The target is a bromodomain-containing protein.

Target sequence: EQTPLQEALNQLIRQLQRKDPSAFFSFPVTDLVAPGYSSIIKRPMDFSTMKDKVKKECYKSLDELMVDFKIMCENAMIYNKPDTIYHKAARKLLHSGMKILSQVCIE

Starting minibinder sequence: SYAYFIAKLRKLFISYLERIKGAKYKKAKKLLKEFKKEAEKLLKELIKEVLDLTQDELEGFKAAIKGYIRISENAIQMVKEAEEAAQ

Co-folded model of the target and the binder:
Amino acid sequence: EQTPLQEALNQLIRQLQRKDPSAFFSFPVTDLVAPGYSSIIKRPMDFSTMKDKVKKECYKSLDELMVDFKIMCENAMIYNKPDTIYHKAARKLLHSGMKILSQVCIE
Amino acid sequence: SYAYFIAKLRKLFISYLERIKGAKYKKAKKLLKEFKKEAEKLLKELIKEVLDLTQDELEGFKAAIKGYIRISENAIQMVKEAEEAAQ
């Protein structure tokens, strides 16, 4: 049985994930894939972790999910140089996702 | 479904990346060529089997392949540098 907040947060995550068709942000980044990642990125975040936090009722509001979403995108822009596919994908996802979050807050 | 194919591509990539990192430079380069061939086969299967494939999904899949190739190339460069340092 889900609370109304959990339902809203899960729907929001689904909308945000549709903006990541490459699934670059679907799962945690490992040091196998990204050498030195755990040394450079202090607060890793990804969509699967956000879904788990919704399940565990860690978010008290949509704003808290928005913070984690921003952190997720910003981590990728910190770790990856600006001319890489992952940096560009993170920047585009951040832009698209903030528009979705703005629309949800107004409605 | 698209989700099946994007997950399968990721599994393929992880398997090859592990093998690349464990190989000498020449073999690592050969493994990357094999990954490229397998990824292209998977792209063709995606296009054929997913009838409602969107433009965003198609472009997203191609971008995923490119990203995995770049990661693999970086790994190969590290293998090359490690071999040269050992001489």

Every structure here, and every gain, loss or tie, is computed rather than measured.

## Mutant 1

The binder bearing A64M, K66I and I71H is predicted to stick to the target far worse than the starting design. All three edits sit on helix 3, where A64 rests against target S22, K66 grazes target I85, and I71 packs against target V33 and Y86. The mutant has no reliable pose. Methionine may crowd a snug site, and polar histidine may suit the greasy patch poorly.

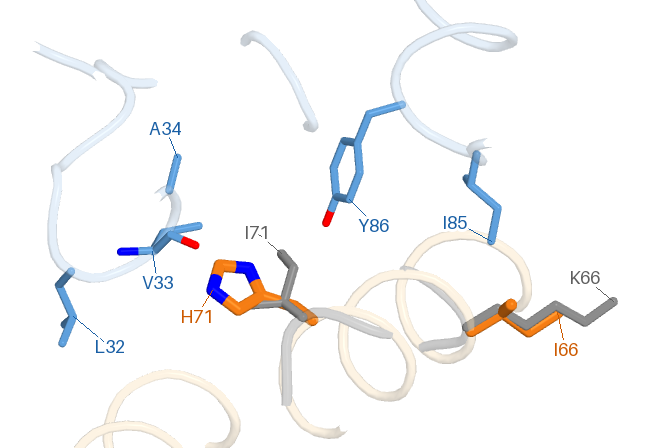
I71H and K66I overlaid on the earlier pose near target V33, I85 and Y86, with old side chains gray, new ones orange and target residues blue. In every panel, a dashed line is a polar contact in that particular model; the discussion ignores those that don't recur across predictions.

## Mutant 2

With L17I, D56L and A63Y introduced, predicted affinity falls far below that of the start. L17, on helix 1, normally lies against target L32 and V33. On helix 3, D56 skims target P21, and A63 skims target S22, F24 and I85. No dependable pose emerges, so I can only suspect that tyrosine is too large or that isoleucine branches in the wrong place.

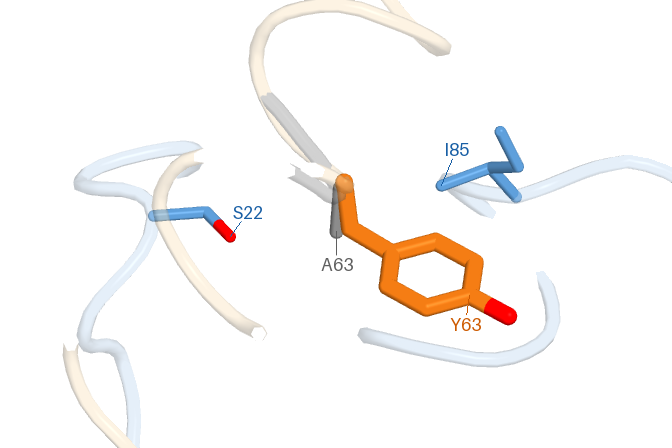
A63Y overlaid on the earlier pose beside target S22 and I85.

## Mutant 3

Carrying E18V, A63V and G67L, the binder is predicted to be about as strong as the start, which stays in place. V18 keeps the glutamate's contact with target L32, V63 now meets target F24, and L67 reaches target F24, I85 and Y86. But binder I71 comes away from target V33 and Y86, so one patch of hydrophobic packing seems to be traded for another.

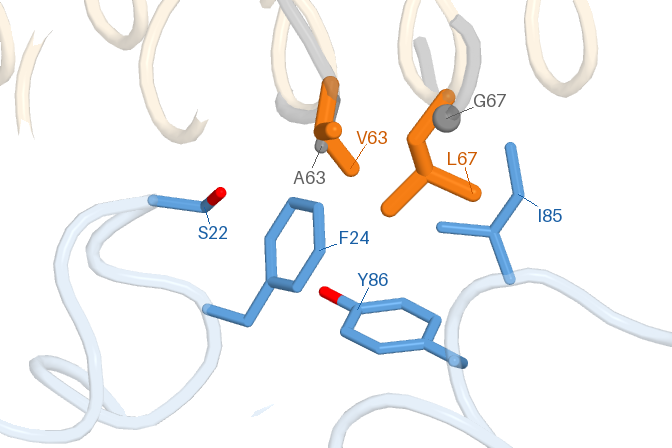
G67L and A63V with target S22, F24, I85 and Y86.

## Mutant 4

If I had to sum up the prediction for Y2P, K21D and G67A, it'd be far worse than the start. Binder Y2 and K21 hydrogen-bond to the backbone of target P21 and L32 respectively, while G67 lightly touches target I85 and Y86. The mutant cannot be placed with confidence. Neither proline nor aspartate has a side-chain donor, so helix 1 plausibly loses both bonds.

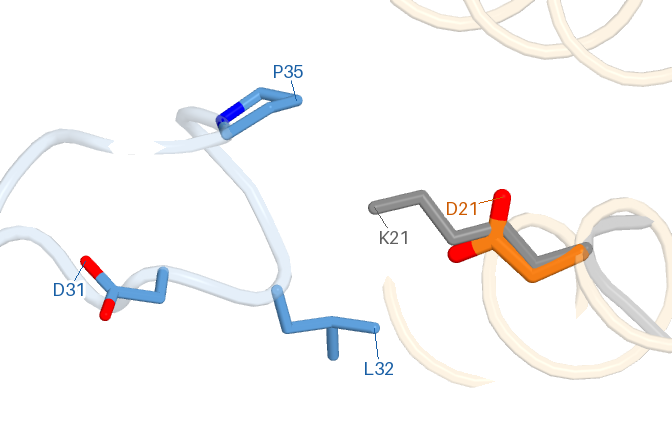
K21D overlaid on the earlier pose near target D31, L32 and P35.

## Mutant 5

Here's my read on K21R and A64F: a large predicted loss in affinity against the start. There is no trustworthy pose to inspect. Arginine could in principle keep the lysine's hydrogen bond to target L32, so my suspicion falls on the phenyl ring, which must fit where only a methyl group meets target S22.

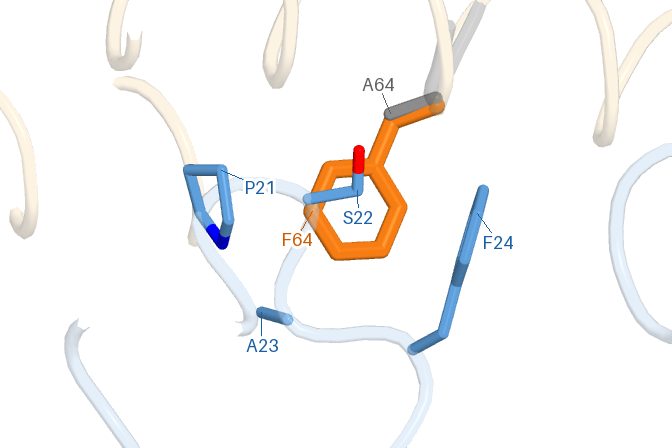
A64F overlaid on the earlier pose beside target P21, S22, A23 and F24.

## Mutant 6

The binder bearing R70Q and I71V is predicted to hold the target far better than the start, and becomes the best design so far. On helix 3, R70 has no steady partner, whereas Q70 packs against target T84 and hydrogen-bonds to the backbone of target I85. V71 keeps the isoleucine's contacts with target V33 and Y86, using one carbon fewer. The new bond, an easier fit or both could explain the gain.

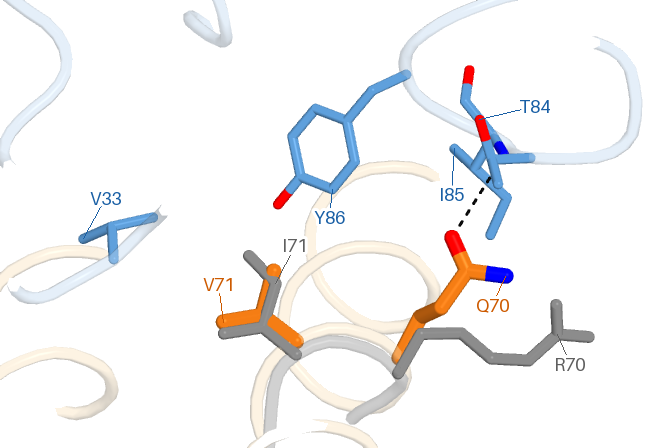
I71V and R70Q with target V33, T84, I85 and Y86.

## Mutant 7

With R10K, A63L and Q70T added to mutant 6, modelled affinity rises, and this becomes the best design so far. L63 packs against target F24 and I85, which alanine hardly reaches. The other edits give up contact: K10 only brushes target F27, where arginine packs, and T70 loses the glutamine's hold on target T84 and its bond to I85. My inference is that burying leucine outweighs those losses.

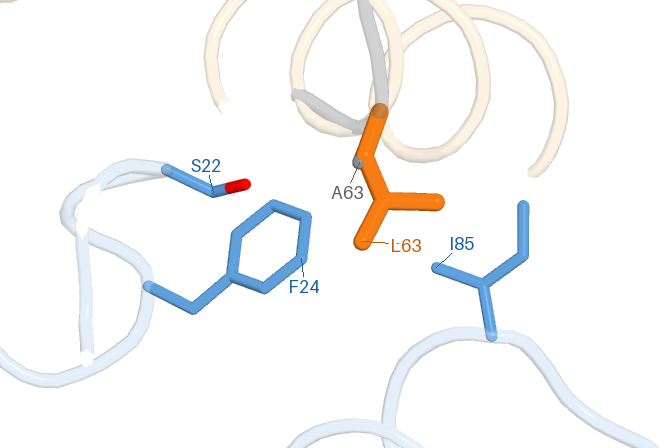
A63L with target S22, F24 and I85.

## Mutant 8

Carrying A64L and G67H, the binder is expected to be far weaker than mutant 7. L64 adds target F24 to its contact with S22, and H67 lies against target F24, I85 and Y86, but the glycine's backbone hydrogen bond to Y86 disappears. Although binder I14 and K66 gain contacts, Y2, I6 and V71 lose their packing against target P21, S22 and Y86 respectively. The added bulk seems to shift the binder off its seat.

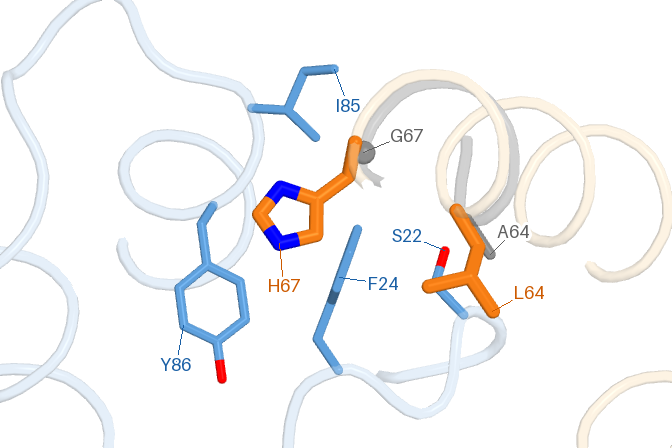
G67H and A64L with target S22, F24, I85 and Y86.

## Mutant 9

In a word, the prediction for D56F and T70V against the best design so far is worse. D56 only skims target P21, whereas F56 packs against target K19 and P21. V70 grazes target I85 just as threonine does. The contacts don't explain this loss.

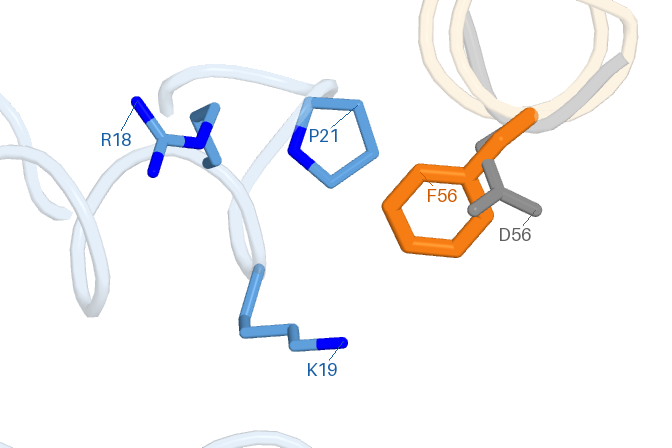
D56F with target R18, K19 and P21.

## Mutant 10

I read K21H and G67P as a large loss in predicted affinity relative to mutant 7. H21 scarcely reaches target L32, giving up the lysine's packing and hydrogen bond. P67 meets target F24, I85 and Y86 but loses the backbone bond to Y86, and proline, lacking an amide hydrogen, may also distort helix 3. Binder Y2, V71 and M78 stop packing against target P21, Y86 and P35 respectively.

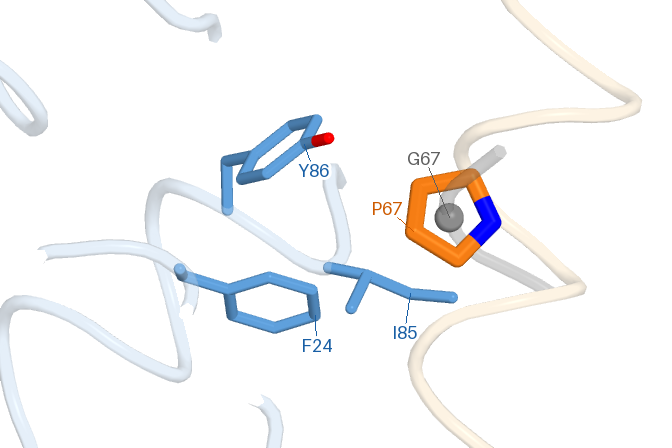
G67P with target F24, I85 and Y86.

## Mutant 11

The binder bearing K10L and L17F is predicted to stick far worse than the best design so far. L10 packs against target F27, which lysine only brushes, and F17 still covers target L32 and V33. However, binder E18 leaves target L32 and binder M78 leaves target P35, as though the larger ring props this end of the interface open.

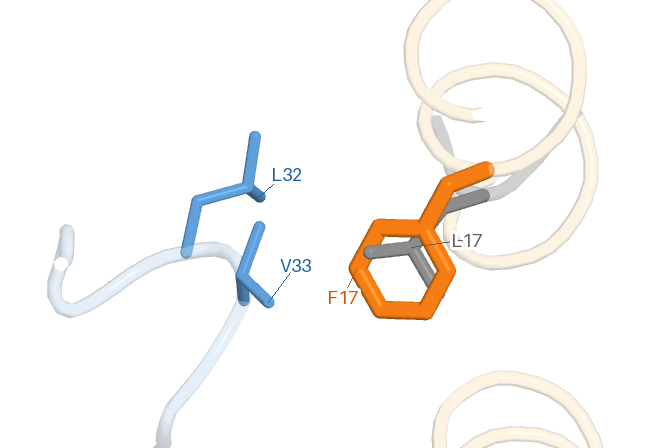
L17F with target L32 and V33.

## Mutant 12

With D56M and G60R introduced, computed affinity drops far below that of mutant 7. D56 makes only a glancing contact with target P21, but G60 comes close enough to hydrogen-bond to target S22 through its own backbone. Arginine probably cannot fit so tight an approach, though no reliable pose is available to check.

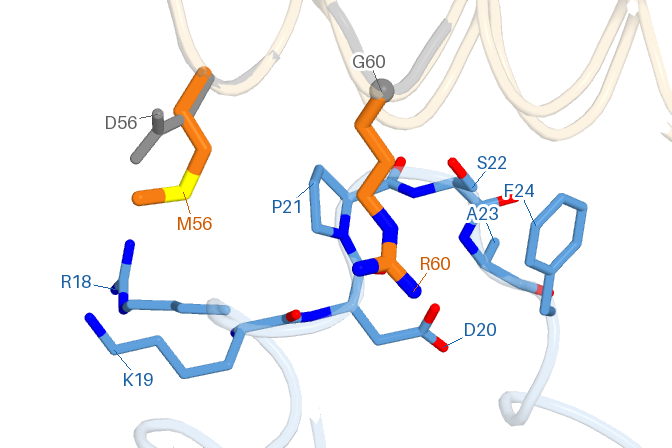
G60R and D56M overlaid on the earlier pose along target R18 to F24.

## Mutant 13

Carrying K21Y, D56E and I76V, the binder is predicted to be little different from the best design so far, and the edits are not kept. Y21 loses the hydrogen bond to target L32 but still packs against it, which suggests that packing may suffice here. E56 skims target P21 as aspartate does, and binder position 76 has no steady contact either way.

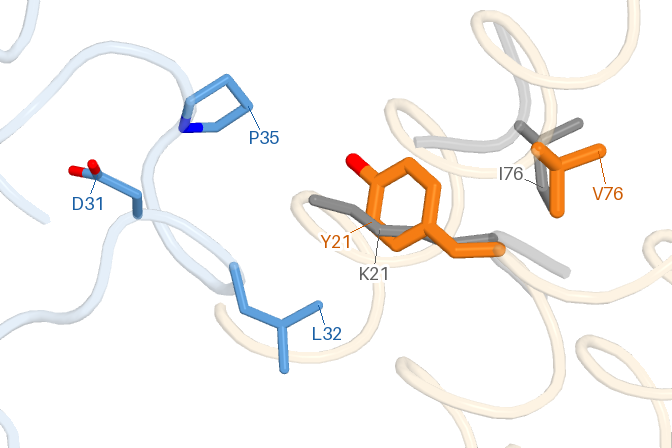
K21Y and I76V, with target D31, L32 and P35.

## Mutant 14

Summed up briefly, Y2L, L63W and V71E are predicted to be far worse than mutant 7. The pose is uncertain, and each edit is suspect. Leucine lacks the tyrosine hydroxyl for bonding to target P21, tryptophan may overfill the space by target F24 and I85, and glutamate brings a charge to the hydrophobic surface of target V33 and Y86.

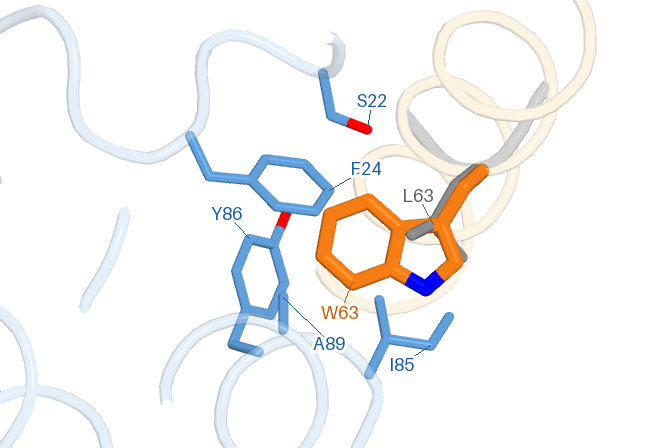
L63W overlaid on the earlier pose near target F24, I85 and Y86.

## Mutant 15

My read on I6N and K66M is a large predicted loss against the best design so far. I6, on helix 1, packs against target S22, while K66 merely grazes target I85. The mutant finds no convincing pose. Polar asparagine may be a poor substitute for isoleucine's packing surface, though methionine could share the blame.

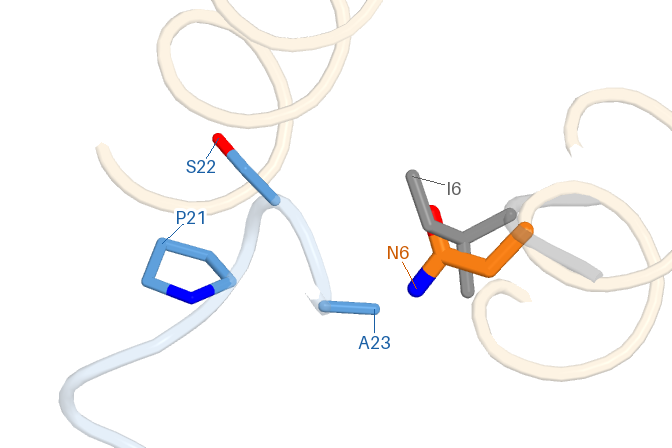
I6N overlaid on the earlier pose beside target P21, S22 and A23.

## Mutant 16

The binder bearing Y2F, F13Y and Y68D is expected to hold on far more weakly than mutant 7. Y2F removes the hydroxyl that bonds to target P21, and F13Y adds one to a ring lying against target V33. Y68D puts a charge at the fringe of target S22, F24 and Y86. Without a dependable pose, I can't separate these possible costs.

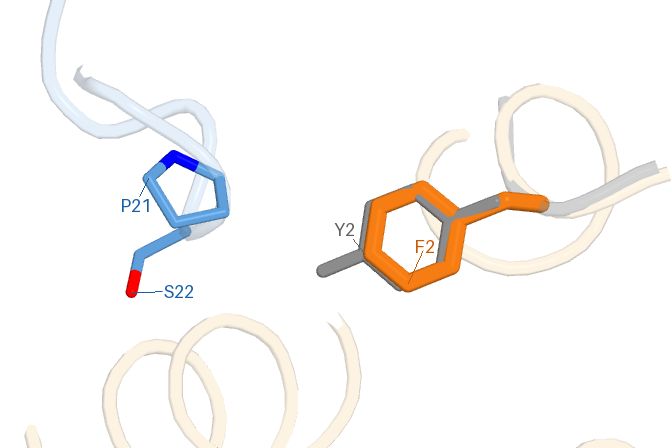
Y2F overlaid on the earlier pose beside target P21 and S22.

## Mutant 17

With L17F and E57F introduced, predicted affinity falls steeply from the best design so far. F17 retains target L32 and V33, F57 turns a light touch on target P21 into packing, and binder K66 settles against target I85. Yet binder M78 loses target P35, as in mutant 11. That repetition points toward L17F, although it is never tested alone.

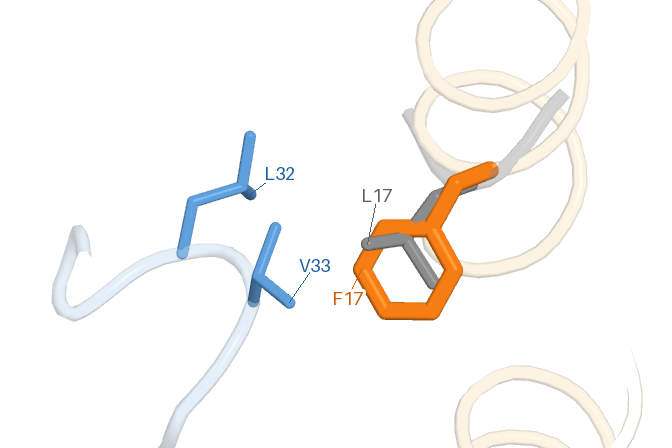
L17F beside target L32 and V33.

## Mutant 18

Carrying I14M, E57K and G67L, the binder is modelled as far weaker than mutant 7. I14 lightly touches target L32 and V33, E57 skims target P21, and the G67 backbone bonds to target Y86. The mutant has no reliable pose. Since mutant 3 tolerates G67L beside V63, leucine may now compete with binder L63 for target F24 and I85, or the other edits may be responsible.

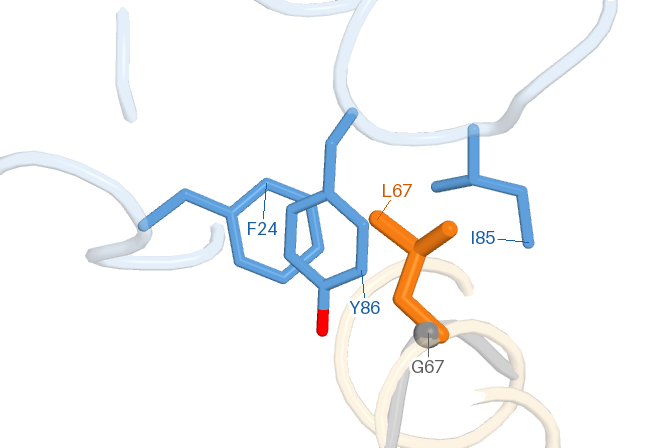
G67L overlaid on the earlier pose near target F24, I85 and Y86.

## Mutant 19

If I had to sum up K10H, D56E and A64L, it'd be far worse in prediction than the best design so far. H10 and E56 tighten light contacts with target F27 and P21, while L64 meets target F24 instead of S22. Binder I6 moves from target S22 to F27, and I14 picks up target L32. Target Y86 loses both its bond to G67 and its packing with V71. The echo of mutant 8 suggests that leucine at 64 displaces the binder.

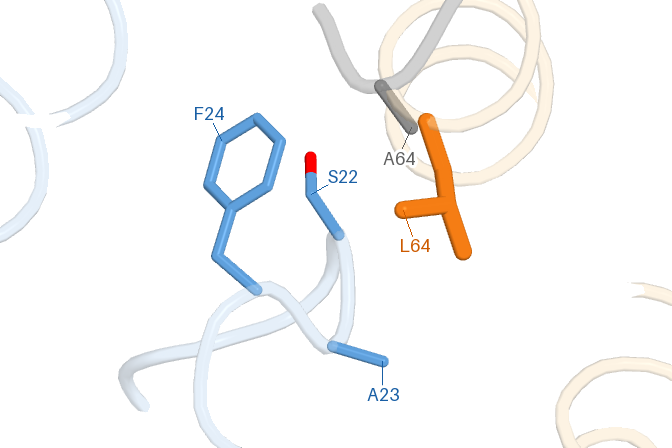
A64L with target S22, A23 and F24.

## The best design and what the target wants

Mutant 7 is the best overall and is predicted to bind far better than the start, from which it differs by R10K, A63L, R70T and I71V.

Final sequence: SYAYFIAKLKKLFISYLERIKGAKYKKAKKLLKEFKKEAEKLLKELIKEVLDLTQDELEGFKLAIKGYITVSENAIQMVKEAEEAAQ

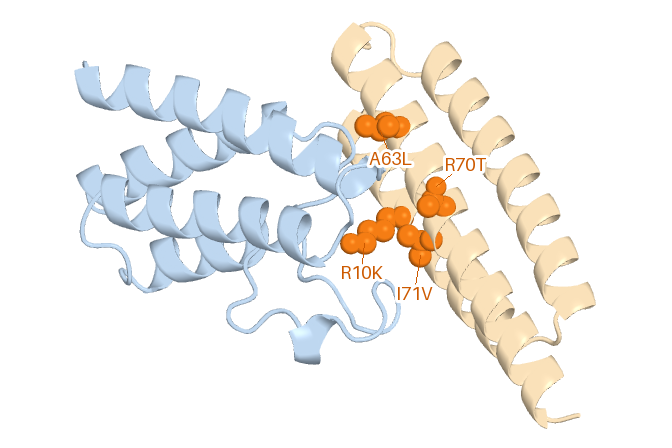
The final complex, with the target pale blue, the binder pale orange and the side chains that differ from the start as orange spheres.

The predictions favor medium-sized aliphatic side chains on binder helix 3: leucine at 63 against target F24 and I85, and valine at 71 against target V33 and Y86, with M78 reaching target P35. They also favor keeping G60, A64 and G67 small, apparently so that the helix can sit close to target S22 and Y86. Both improving mutants have a neutral polar residue at 70.

On helix 1, they favor keeping Y2 for its hydrogen bond to target P21, I6 against target S22, and hydrophobic F13 and L17 over the target's L32–V33 loop. Position 21 seems to need a side chain that can pack against target L32, as lysine and tyrosine do.

Since the edits always come in groups, the cautions are inferences. The predictions argue against bulk at binder positions 60 and 64, aromatic rings at 17 and 63, polar residues at 6 and 71, and replacing G67 once L63 is present. Extra contacts alone are a poor guide, because several mutants gain them while loosening the existing fit, and are predicted to bind far worse.